Interviewer: What surface of the target does the binder cover?

Designer: A largely hydrophobic stretch of a Flavobacteriaceae 3-hydroxyacyl-CoA dehydrogenase family protein, where helices flank a strand that pairs with one of the binder's.

Interviewer: The target reads: MQIIYGNVFNDVVQFSKAIGMLALPLKKEQPGYIINSMLVPLFESATDLLAQEVATVETIDKTWMKATGSPMGPLAMLDVVGLTTLYNVTMMVADKTKDPIKIKKVKFLKENFIEQHKLGVATGEGFYTYPNPAYKKPDFLE

The starting minibinder, with 79 residues, reads: MSEFERKRRLRAEALRLALARAGVRARVRPSEDRAEEEFGIISVIVRVDGQRILVVGEIDSPISDEELEAIIRRLRALQ

Computed backbone of the complex, before any changes:
């Protein structure tokens, strides 16, 4: 049953291309498909680094932006997604796994963001301050 | 419905109609991936003949929404 490159797939490719899109075969569907399946672990890794005090918000994001060419780092992306969602997910993972890093991250997020109403772009403040966050300044990566 | 969701549905509609005209009955629906908008990405899912295809484009597509709407109107008018 696995996808094969047949006439139907070629029709989808042709029509996708005609409307400026790229057709990509999936062998399976899963929640989050491809991009969210990659972004969620990225967000977890970036916030683990922050909660373990490996580096500052800006250092983590600059490293990502410089290494990948992305216009935003993972912590900036999380400000757009919203920190309440991050916190709730982190609590669920900490409760299920009892992972000391996740437990520390819950406390870190609660004390430094949630309790201070720093929930991201929607509140004007999260890891950065809005509407003119540091990562949008032209010299951010200098 | 948000402008982003409208753009996703427009692309799904165009693709479904084009496939139908080619004799291919497919289920085409917008992706429910919320992160796409932040990355300037639009995607739809095509399910047909046991195949699953992710179709990805950019919000700022080389084909304008007006051109795409014109394509849809032509596809709908064909018998």
């Amino acid at each position: 049953m696995q996808i094969i490159y047949g006439n139907v797939f070629n029709d989808v490719v042709q029509f996708s291309k005609a409307i400026g899109m790229l057709a990509l075969p999936l062998k399976k569907e899963q929640p989050g498909y491809i991009i969210n399946s990659m972004l969620v672990p990225l967000f977890e890794s970036a916030t683990d680094l922050l909660a373990q005090e490996v580096a500052t918000v800006e250092t983590i994001d600059k490293t990502w932006m410089k290494a990948t060419g992305s216009p935003m780092g993972p912590l900036a992306m999380l400000d757009v997604v919203g920190l309440t969602t991050l916190y709730n997910v982190t609590m669920m993972v900490a409760d299920k796994t009892k992972d000391p890093i996740k437990i520390k991250k819950v406390k870190f997020l609660k004390e430094n963001f949630i309790e201070q109403h720093k929930l991201g772009v929607a509140t004007g403040e999260g890891f950065y301050t809005y509407p003119n966050p540091a990562y949008k300044k032209p010299d951010f990566l200098e | 419905m948000s402008e982003f969701e409208r753009k996703r549905r427009l692309r799904a509609e165009a693709l479904r109609l084009a496939l139908a005209r080619a004799g291919v009955r497919a289920r085409v629906r917008p992706s429910e991936d919320r992160a796409e908008e932040e990355f300037g990405i639009i995607s739809v899912i095509v399910r047909v003949d046991g195949q699953r295809i992710l179709v990805v484009g950019e919000i700022d597509s080389p084909i304008s929404d007006e051109e795409l709407e014109a394509i849809i109107r032509r596809l709908r008018a064909l018998q």

What are the outcomes based on?

Designer: Every structure and effect is computed, and none is confirmed by experiment. Each mutation changes the binder and is judged against the working design, the best so far.

Interviewer: If phenylalanine in place of Val55 is the only difference, does predicted binding stay the same?

Designer: No, it decreases. The ring keeps valine's contacts with target Met21 and Ala23 and adds Ser16, but binder Leu15 and Leu19 lose target Phe15. Extra bulk on this strand may displace the binder's first helix.

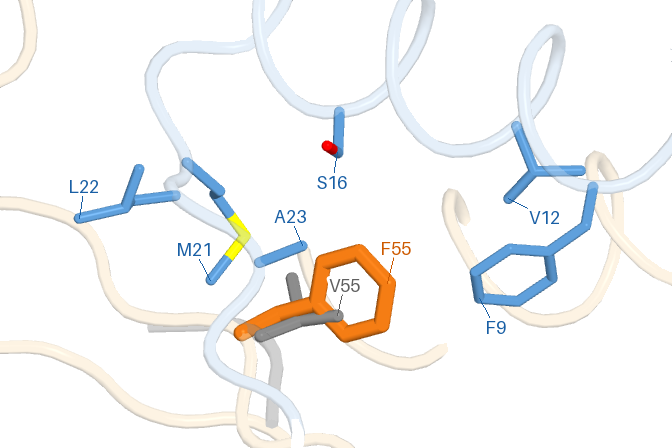
Phenylalanine in place of Val55 near target Ser16, Met21 and Ala23, with the old side chain gray, the new orange and target residues blue. In every panel, a dashed line is a polar contact in that particular model; the text counts only contacts that most of the models share.

Interviewer: Is predicted binding better with methionine in place of Val56, or not?

Designer: Better, yes, and this becomes the working design. Methionine keeps the backbone hydrogen bond to target Leu22 and also reaches Leu24, probably burying more hydrophobic surface beside the paired strands.

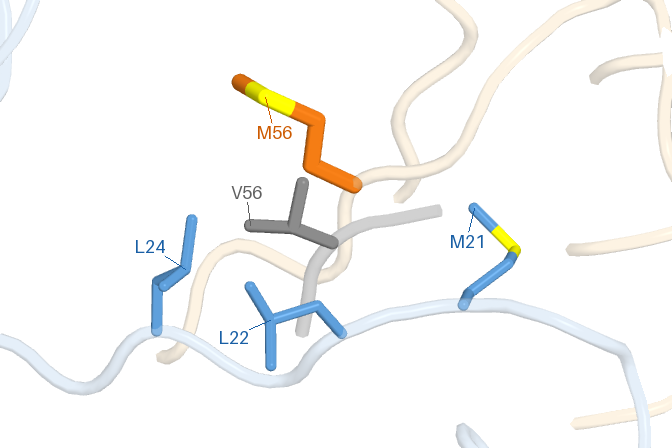
Methionine in place of Val56, with target Leu22 and Leu24.

Interviewer: Summarise the predicted effect of leucine in place of Met56.

Designer: Essentially unaltered binding, so methionine stays. Leucine makes the same contacts with target Leu22 and Leu24, suggesting that either nonpolar side chain is long enough.

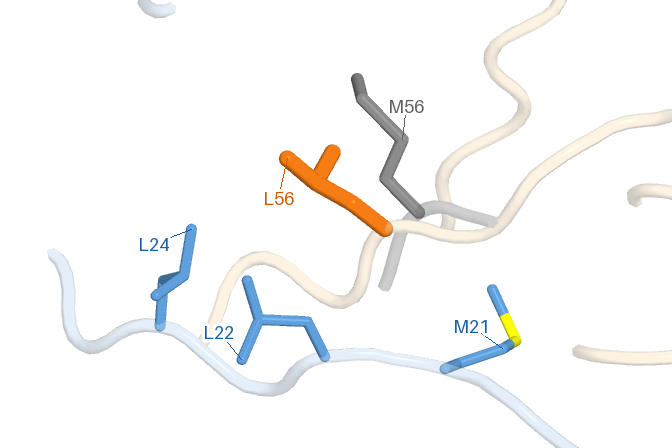
Leucine in place of Met56, with target Leu22 and Leu24.

Interviewer: Does lysine in place of Arg11 make a better or worse binder in the model?

Designer: A worse one. From the first helix, both rest against target Met21 and both are positively charged, so that contact doesn't explain the drop.

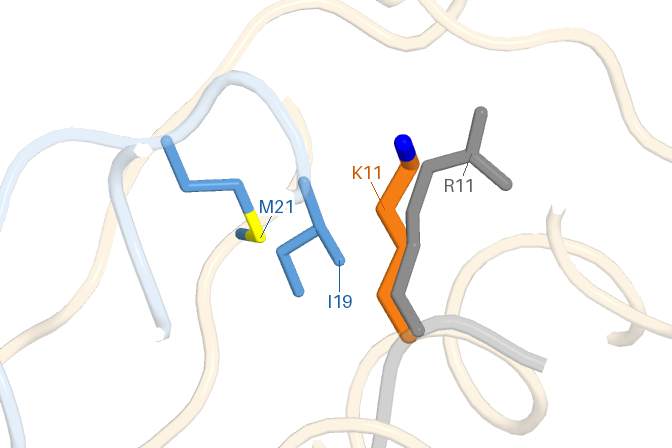
Lysine in place of Arg11, with target Ile19 and Met21.

Interviewer: Does arginine in place of Leu19 leave predicted binding unchanged?

Designer: Yes, roughly, so leucine stays. It lies against target Asp11, Val12 and Phe15. Arginine keeps Val12, loses Phe15 and forms a salt bridge with Asp11 as the binder shifts. The charge pair may offset the lost packing.

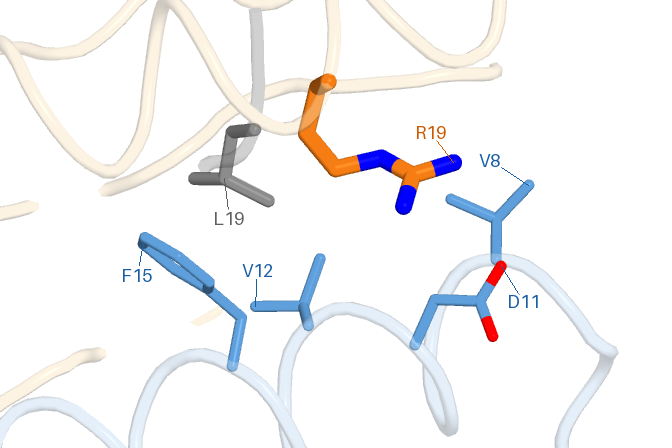
Arginine in place of Leu19, with target Asp11, Val12 and Phe15.

Interviewer: With lysine in place of Leu68, would predicted binding remain the same?

Designer: No, it would fall. Leucine, on the third helix, nestles against target Ile19, which lysine only grazes. A charged side chain probably covers that hydrophobic spot poorly.

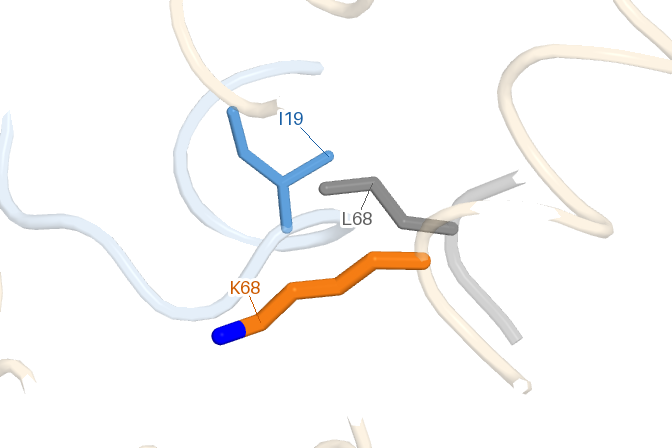
Lysine in place of Leu68, with target Ile19.

Interviewer: Is modelled binding better with isoleucine in place of Glu38?

Designer: Better, yes, and it joins the working design. Glutamate, on the second helix, touches target Val80 and forms a salt bridge with Lys136. Isoleucine trades those for target Met72 and Met77, while binder Phe39 swaps target Met72 for Leu39. This oily patch seems to prefer a nonpolar partner.

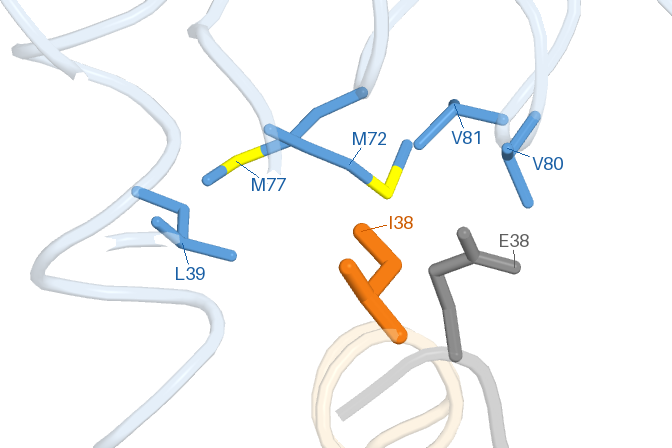
Isoleucine in place of Glu38, the old binder overlaid on the new pose, with target Met72, Met77 and Val80.

Interviewer: Sum up the predicted consequence of lysine in place of Arg52.

Designer: Much the same binding, so arginine stays. Both form a backbone hydrogen bond with target Leu26 and a salt bridge with Glu29. Lysine adds a hydrogen bond to target Tyr33, without evident benefit.

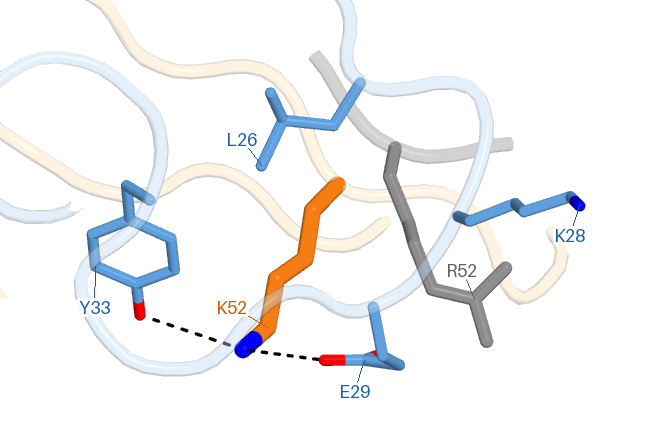
Lysine in place of Arg52, with target Leu26, Glu29 and Tyr33.

Interviewer: Is the binder predicted to be better or worse with isoleucine in place of Val48?

Designer: Neither; it stays comparable, and valine remains. Either side chain meets target Val8 from the second strand, and the extra carbon finds no new partner.

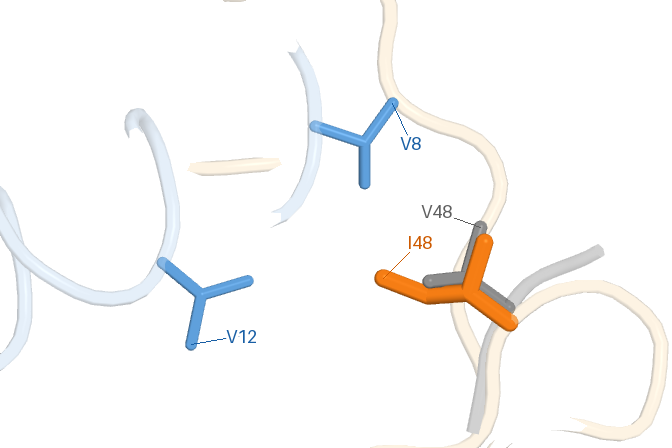
Isoleucine in place of Val48, with target Val8 and Val12.

Interviewer: Does histidine in place of Asp33 leave computed binding unchanged?

Designer: Yes, about the same, so aspartate stays. In the working design this loop residue only brushes the target. Histidine settles against target Gly32, Tyr33 and Asn36, hydrogen bonding to the last, yet the closer contact brings no clear gain.

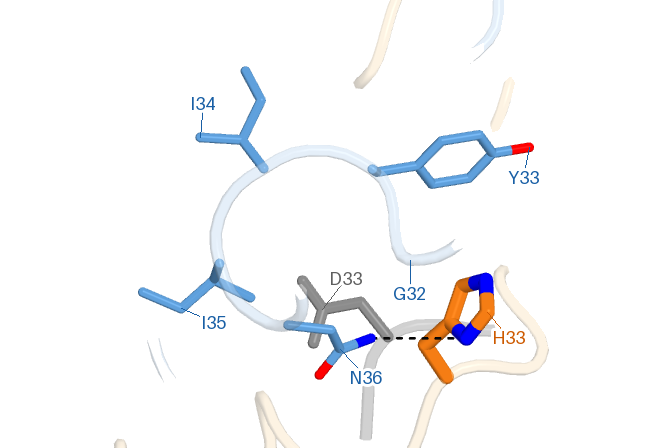
Histidine in place of Asp33, with target Gly32, Tyr33 and Asn36.

Interviewer: With proline in place of Met56, would predicted binding hold steady?

Designer: No, it would drop sharply. Proline touches target Ile19, Leu22 and Leu24, but contact with Ile35 and the backbone hydrogen bond to Leu22 vanish, and the binder shifts. Lacking an amide hydrogen, proline probably disrupts the strand pairing.

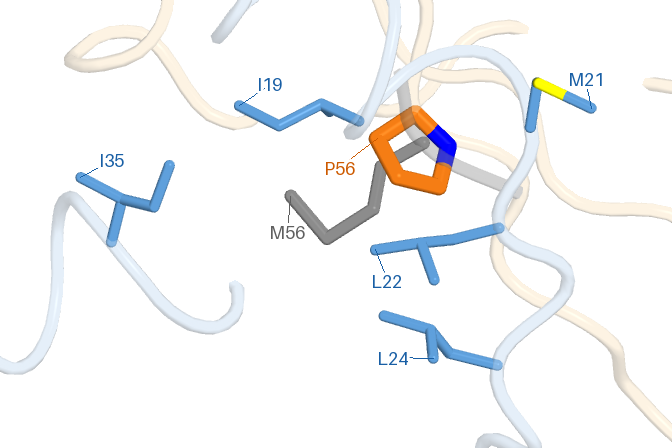
Proline in place of Met56, with target Ile19, Leu22, Leu24 and Ile35.

Interviewer: Is predicted binding better with arginine in place of Glu36, or not?

Designer: Not better; about unchanged, so glutamate stays. It skims target Ile35 from the second helix, and arginine has no consistent partner, which may be why reversing the charge matters little.

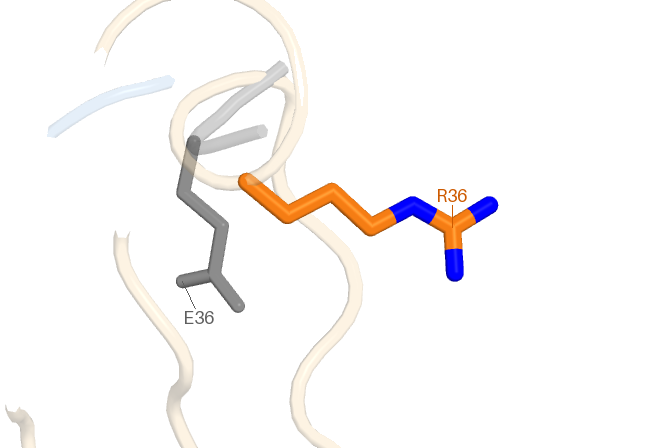
Arginine in place of Glu36, the old binder overlaid on the new pose, with no target residue near enough to draw.

Interviewer: Summarise what alanine in place of Val46 does in the model.

Designer: Binding is essentially unaltered, and valine stays. Alanine loses this strand position's contact with target Val12, so that contact seems dispensable.

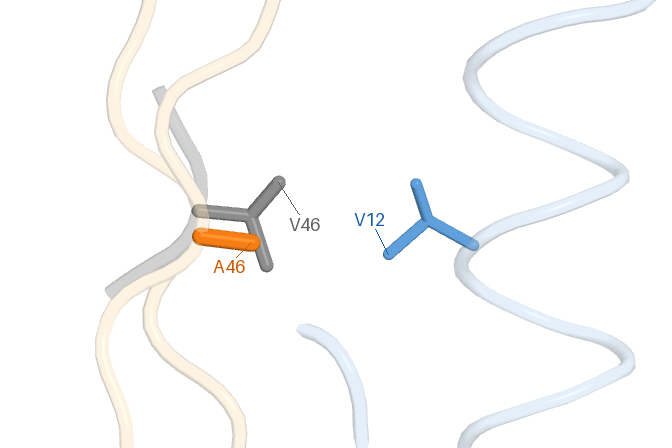
Alanine in place of Val46, with target Val12.

Interviewer: Does leucine in place of Ala18 give a better or worse predicted binder?

Designer: A better one, and it enters the working design. Both touch target Phe15 from the first helix, but leucine probably covers more of the ring. Binder Glu32 and Asp33 also gain contact with target Tyr33, and Asp33 bonds to target Ile34's backbone, which may contribute.

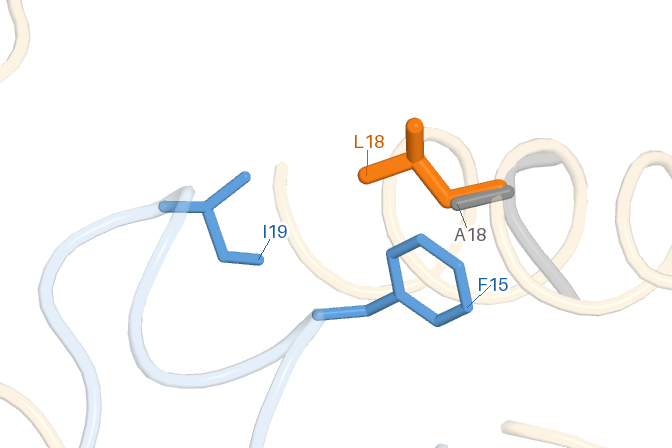
Leucine in place of Ala18, with target Phe15 and Ile19.

Interviewer: Does glutamine in place of Met56 leave predicted binding unchanged?

Designer: No, it goes down. The contacts with target Leu22 and Leu24 survive, but a polar amide probably suits them less than methionine or leucine does. Binder Glu32 and Asp33 also lose their new contacts.

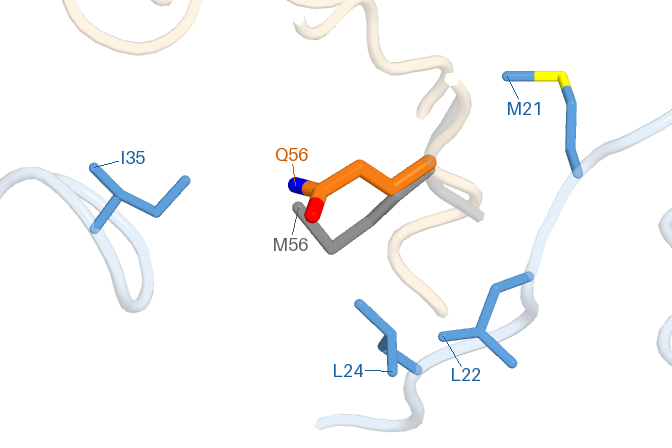
Glutamine in place of Met56, with target Leu22 and Leu24.

Interviewer: With glutamate in place of Asp49, would predicted binding remain the same?

Designer: No, it would decrease. Aspartate, in a loop, hardly reaches target Val8, while glutamate presses against it, perhaps bringing charge too near a nonpolar surface. The same Glu32 and Asp33 contacts disappear here too, so the cause is uncertain.

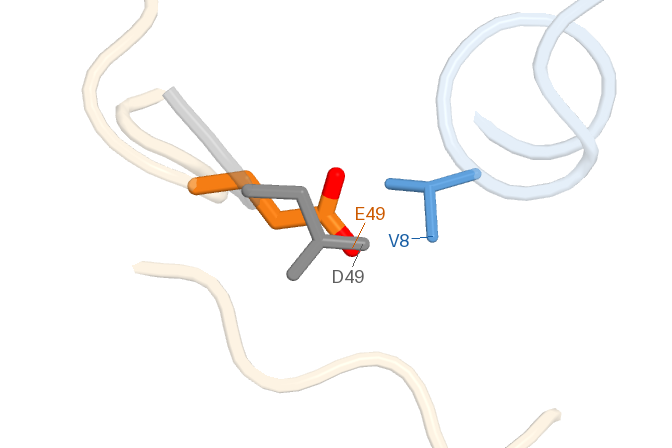
Glutamate in place of Asp49, with target Val8.

Interviewer: Which design is best overall?

Designer: The one carrying Leu18, Ile38 and Met56. It is predicted to bind far better than the start, with a confidently modelled interface: MSEFERKRRLRAEALRLLLARAGVRARVRPSEDRAEEIFGIISVIVRVDGQRILVMGEIDSPISDEELEAIIRRLRALQ

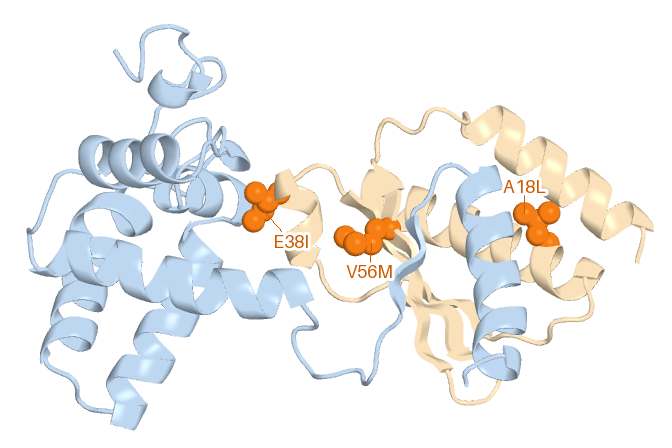
The final complex, target pale blue and binder pale orange, with side chains that differ from the start as orange spheres.

Interviewer: What does this target want from a binder?

Designer: The predictions favor intact strand pairing, with binder Arg52, Leu54 and Met56 bonded to the backbones of target Leu26, Leu24 and Leu22. Around it they favor hydrophobic side chains: methionine or leucine at binder position 56 for target Leu24, leucine at 18 for target Phe15, isoleucine at 38 beside target Met77, and leucine at 68 for target Ile19. Binder position 52 accepts arginine or lysine opposite target Glu29, while 19, 33, 36, 46 and 48 tolerate the substitutions tried. The predictions argue against proline or glutamine at 56, phenylalanine at 55, lysine at 11 or 68, and glutamate at 49.